How do you grip a surface made mostly of loops, where exposed hydrophobic side chains sit right beside charges and backbone groups that need hydrogen-bond partners? That is the problem posed by this site on cytochrome c552 from Gammaproteobacteria, and we approach it with a 94-residue minibinder. All the structures and effects on binding you will hear about come from prediction, with nothing measured in a laboratory.

Here is the target: MSKKMLRSTVVCFLVATCYAFPATALDGYDKFVANCSGCHGENAEGIEGMAPPLYNPELWAKLGDKRNDYIAGVITGGLSGTLNNSDNRFDGMVMPPQDFIDTADLVAITHYILNELNHVTGGPDAALFDKLKSAPHSHKDLQKLRNGN

And here is the starting binder: QRVDFDLDDPDQSVDDVRAAIVEHFGDDDDDDDVSKNILVRRNGYIIQLYMPEGNLYLFTYGKDGKLRFMSPEPLTVDEALEAFDKSVAAIEAQ

Predicted structure:
């Protein structure tokens, strides 16, 4: 049974390029919705009278090298009082510590907030979150980080 | 300053939490920058009492991690005790 020798011409078929979404990227948004959106909205747009928007490229750029320490510190230690921005609608708002959320989930959440939402690179790693869970920054320290003092 | 309670532990009680609420959120905020936080676990739910800058709030989180309740105004200690008792009762009625 050998009619013609079928030379297997190399047929490069399409590789499914969109199959491999990184699990951490999808997990980050899902974990944000589960743990954060009750106060910050499902698109991180903020809720007036409750929590500010987390889309804030000016803030994240201003923080620069302090960015990871600030966002992880706020999440683990909480924050209250006047935010140093131009939008006073969120002054006096209270963010309670979220240090009961698993460290891996916090890493994924901050990846969503910083990298996906605000288009900045980097983010807190698990070691930083674990350190700040055991030794959180005070509100005074967090305000200094935010204000550049 | 976080104090943790697990009411699923038979050695810990509602009365232990109530005593901690009175002790930790009473008159001891003389210019202290450190916020106070009590975290109470029960049947997969979390009750959080958080006092930034002398203003006491209560938050509850469901088994899915979602916020279920947030006190709209700062609470007195007596109001926080009542809100805590109601939160425990609501969790136990599930």

The binder's strands lie against the target loop running from V94 to F100. Binder Y50, Y57 and F59 cover the V94 end, L39, I46 and Y61 surround target F100, and binder R2 pairs with target D99. We compare each variant with the baseline, meaning the best design so far.

## Position 50

We begin with Y50N, which scores below the baseline. The tyrosine, on the binder's third strand, lies across target V94, P96 and P97 and hydrogen-bonds to H139. Asparagine keeps only the P97 contact, so a small amide probably cannot replace the ring's reach and surface. We keep the tyrosine.

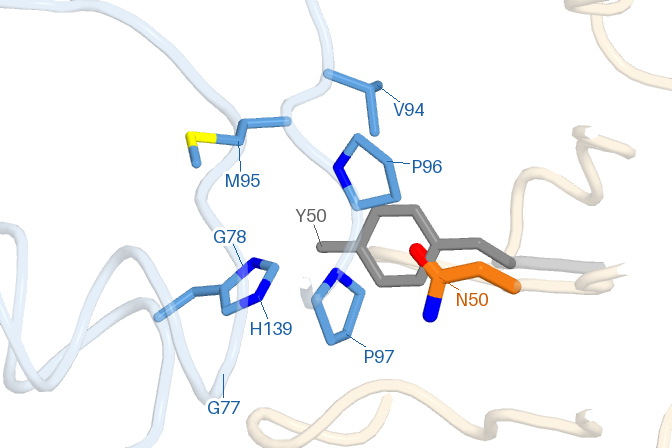
Binder Y50N near target V94, P96, P97 and H139, with the old side chain gray, the new one orange and target residues blue. Throughout, dashed lines are the polar contacts of just the one model drawn; only those that persist from model to model count as bonds in the text.

## Position 39

Next comes L39K, and the predicted effect is negative. Leucine on the second strand rests against target F100. Lysine still reaches that ring and adds a salt bridge to D99, yet leucine stays. Perhaps its branched shape suits the spot in a way that an extra charge pair cannot make up for.

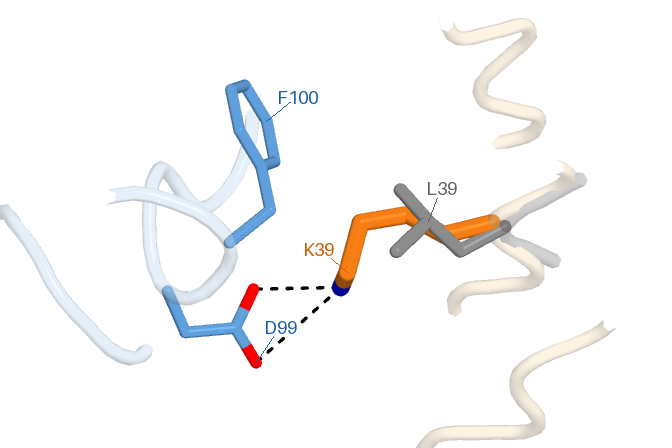
Binder L39K beside target D99 and F100.

## Position 67

L67V is predicted to boost binding. In this binder loop, leucine only grazes target C39, whereas valine settles against both G38 and C39. Binder M70 also picks up target M50. The shorter side chain may let this edge sit closer to the target helix. V67 joins the baseline.

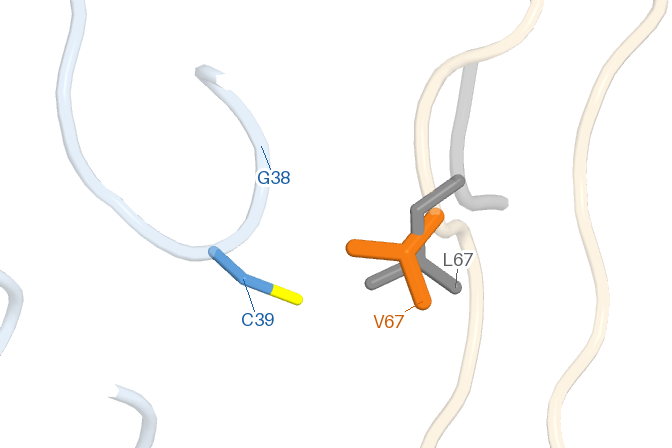
Binder L67V beside target G38 and C39.

## Positions 35, 61, 69 and 70

Together, S35P, Y61L, F69H and M70I give a large predicted loss. Binder P35 gains contact with target H139, I70 still meets M50, and position 69 has no steady partner either way. But L61 gives up the tyrosine's hydrogen bond to target Q98 and most of its hold on F100. Proline may also disturb the second strand. We cannot apportion the blame, and we keep none of them.

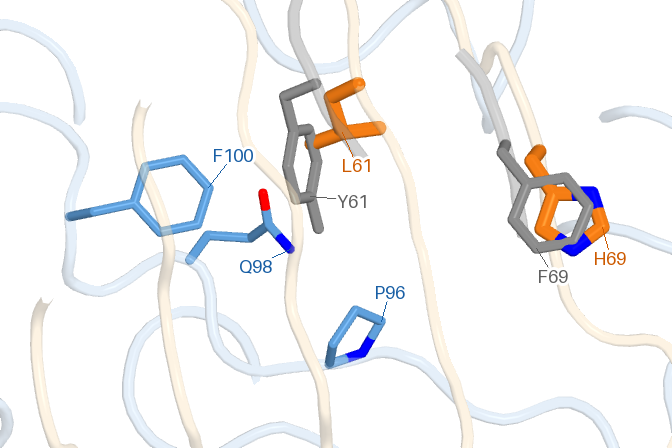
Binder Y61L and F69H, with target P96, Q98 and F100.

## Positions 35, 50, 53 and 61

The variant with S35N, Y50T, E53N and Y61L scores far below the baseline. The model cannot place it reliably, so we have no new contacts to read. Removing the tyrosines that covered target V94, P96, P97 and F100 is a plausible cause, though the other substitutions may contribute. The baseline stands.

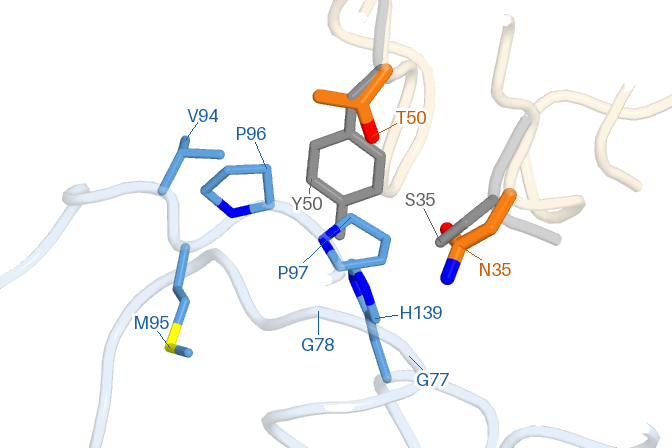
Binder Y50T and S35N, laid onto the earlier design's pose, near target V94, P96, P97 and H139.

## Position 70

M70Q is predicted to diminish binding. Methionine on the binder's fifth strand nestles against target M50, while glutamine only brushes M50 and C39. A polar amide is probably a poorer partner for that greasy side chain, and M70 stays.

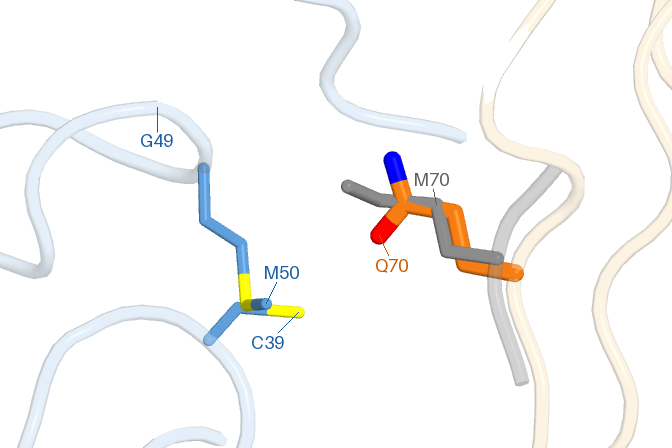
Binder M70Q near target C39, G49 and M50.

## Position 39 again

With L39M we get a large predicted loss. Both side chains are hydrophobic and both touch target F100, so the contacts do not explain it. Methionine, like lysine, is flexible and unbranched, which hints that leucine's shape matters. We keep L39.

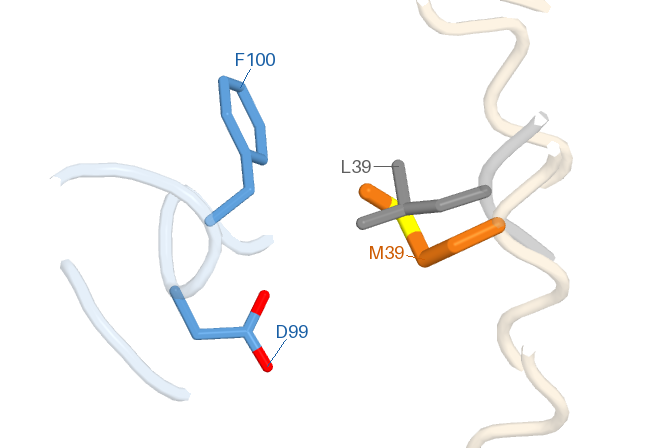
Binder L39M beside target D99 and F100.

## Position 70 again

For M70R, the predicted effect is strongly negative. Arginine still lies against target M50, but binder V67 loses target G38. A bulky charged group may unsettle this nonpolar edge, consistent with glutamine's result. Methionine remains.

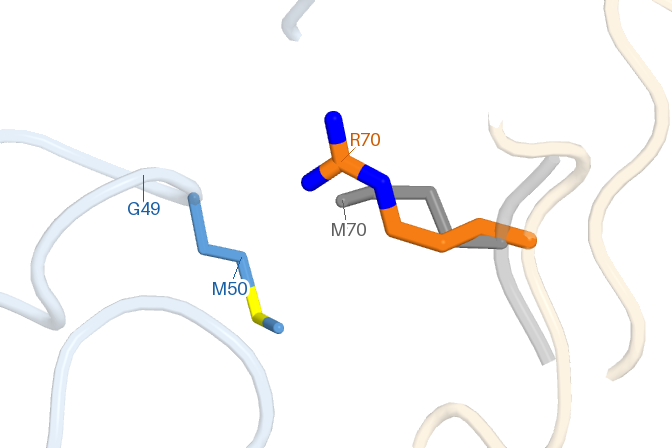
Binder M70R near target G49 and M50.

## Positions 2, 39, 41 and 64

Now take R2V, L39V, R41Y and D64E, which together score far below the baseline. Binder V2 cannot form arginine's salt bridge to target D99, and V39 hardly reaches F100. Y41 loses arginine's faint touch on F100, E64 stays marginal at target A34, and binder V67 slips off G38. The weakened grip on D99 and F100 is a likely cause, although no substitution is isolated. We discard the set.

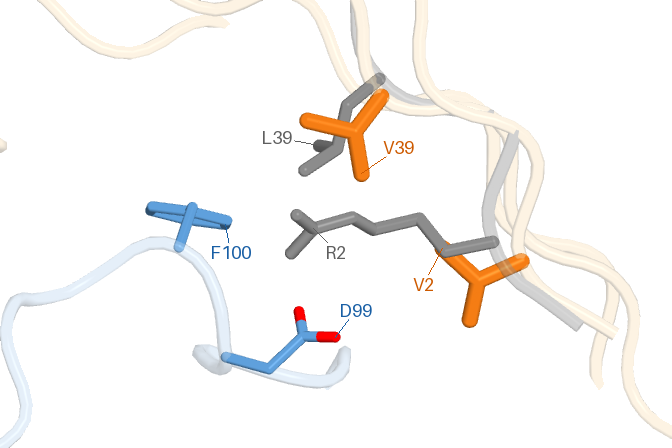
Binder R2V and L39V beside target D99 and F100.

## Position 37

N37T brings a predicted gain. Asparagine on the second strand only skims target P97 and D99, while threonine makes firm contact with P97. Its methyl group suits a proline ring, and its branched shape generally favors strands, so either could help. We carry T37 forward.

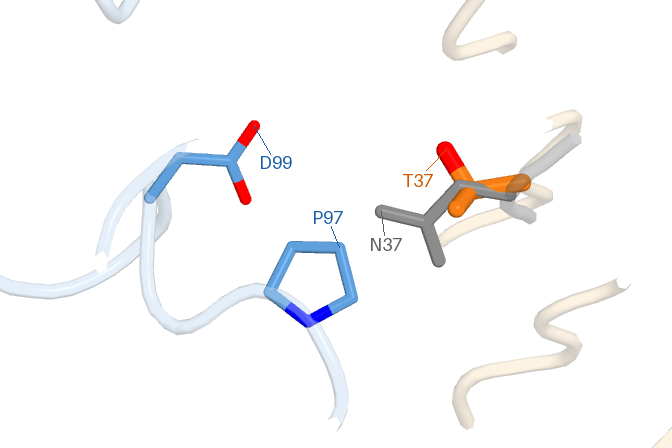
Binder N37T near target P97 and D99.

## Positions 2, 48, 50 and 59

Combining R2L, Q48L, Y50F and F59Q is predicted to diminish binding sharply. No trustworthy arrangement of the complex emerges. In the baseline, binder R2 pairs with target D99, Q48 hydrogen-bonds to the P97 backbone, and F59 covers P96. Leucines cannot supply those polar bonds, and glutamine lacks the ring. We cannot judge Y50F separately, and the baseline is unchanged.

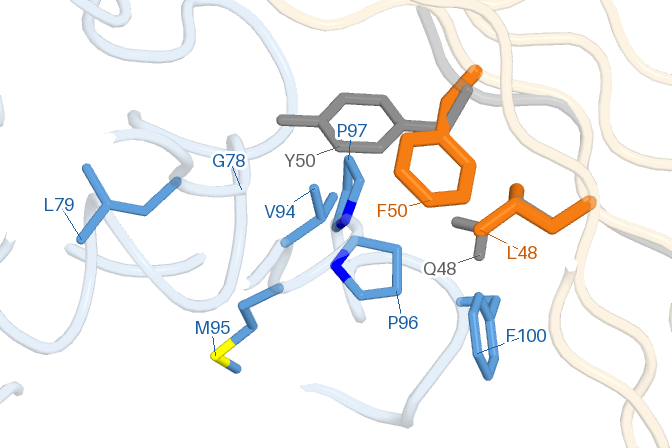
Binder Y50F and Q48L, laid onto the earlier design's pose, near target L79, V94, P96, P97 and F100.

## Position 2

R2K scores about level with the baseline. Lysine on the first strand preserves the salt bridge to target D99, though with less packing. Elsewhere, binder T37 loses target P97, and binder E53 loses a hydrogen bond to target S80. The positive charge seems to be what counts here. With no predicted gain, we keep arginine.

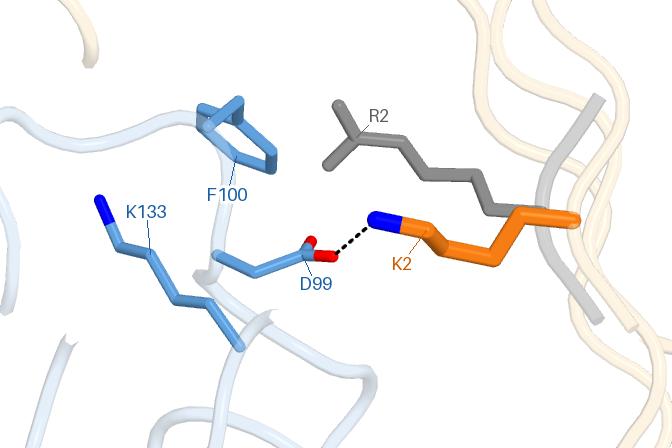
Binder R2K with target D99, F100 and K133.

## Position 46

The predicted effect of I46V is negative. Isoleucine on the third strand reaches target F100, but valine, a carbon shorter, has no steady target contact. The bond from binder E53 to target S80 also disappears. That extra reach probably helps enclose the ring, so I46 stays.

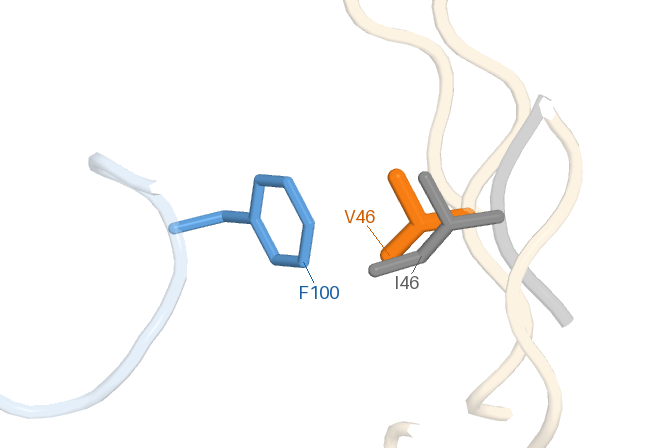
Binder I46V beside target F100.

## Positions 35, 48, 53 and 66

S35D, Q48R, E53A and K66R together score above the baseline. Where serine hardly met the target, binder D35 lies against target S138 and H139, hydrogen-bonding to the histidine's side chain and backbone. Binder R48 trades glutamine's bond to the P97 backbone for packing against P97 and a salt bridge to D99. In a binder loop, R66 replaces lysine's glancing contacts with hydrogen bonds to target S37 and the V33 backbone.

Binder R2 also gains target T76 and P136, and Y50 gains G78. In exchange, A53 gives up the bond to target S80 and most contact with H139, and T37 loses P97. The new polar bonds plausibly outweigh these losses, but the credit belongs to the group, and we adopt it whole.

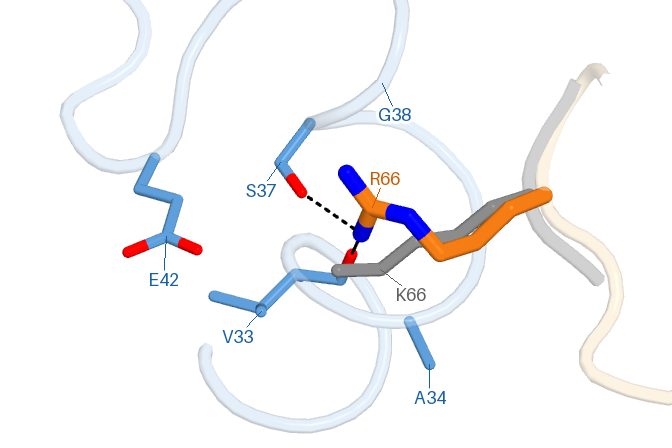
Binder K66R near target V33, A34, S37, G38 and E42.

## Positions 35, 57, 61 and 64

For D35N, Y57W, Y61V and D64G, we see a large predicted loss. The model finds no dependable placement. The substitutions remove the charge beside target H139, enlarge the ring against V94, strip away the tyrosine serving Q98 and F100, and may loosen a binder loop. Any of these could matter, and none is kept.

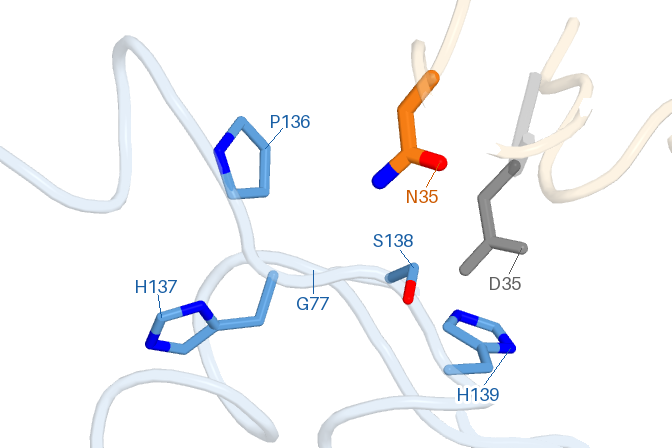
Binder D35N near target P136, H137, S138 and H139.

## What this target wants

Our best design carries S35D, N37T, Q48R, E53A, K66R and L67V. It scores far above the start, and its predicted interface is confident.

Here is its sequence: QRVDFDLDDPDQSVDDVRAAIVEHFGDDDDDDDVDKTILVRRNGYIIRLYMPAGNLYLFTYGKDGRVRFMSPEPLTVDEALEAFDKSVAAIEAQ

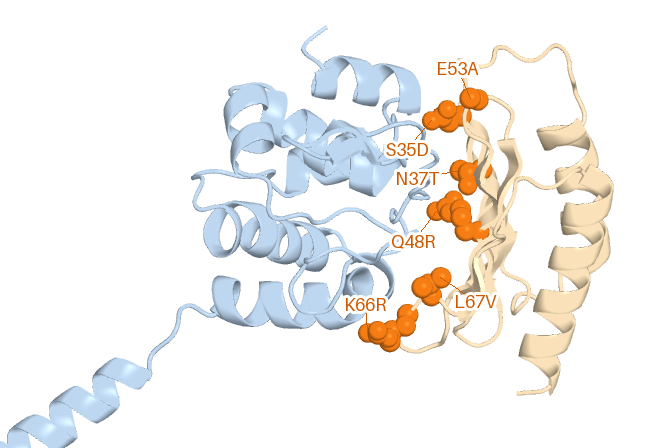
The final complex, with the target pale blue, the binder pale orange and side chains that differ from the start as orange spheres.

At the center, the predictions favor aromatic cover for target V94 through P97, from binder Y50, Y57 and F59. Around target F100 they favor L39, I46 and Y61, whose hydroxyl also bonds to Q98. The evidence for positions 57, 59 and 61 comes only from contacts and combined substitutions.

Target D99 attracts positive partners: arginine or lysine at binder position 2, and arginine at 48. At the rim, the favored design pairs binder D33 with target K140, D35 with H139, and R66 with V33 and S37. It also has a compact valine at 67, methionine at 70 against target M50, and threonine at 37, although the threonine's contact with P97 does not persist.

The predictions argue against shrinking binder Y50 or I46, putting polar side chains at 70, or replacing L39 with a long flexible chain, even one that offers a salt bridge.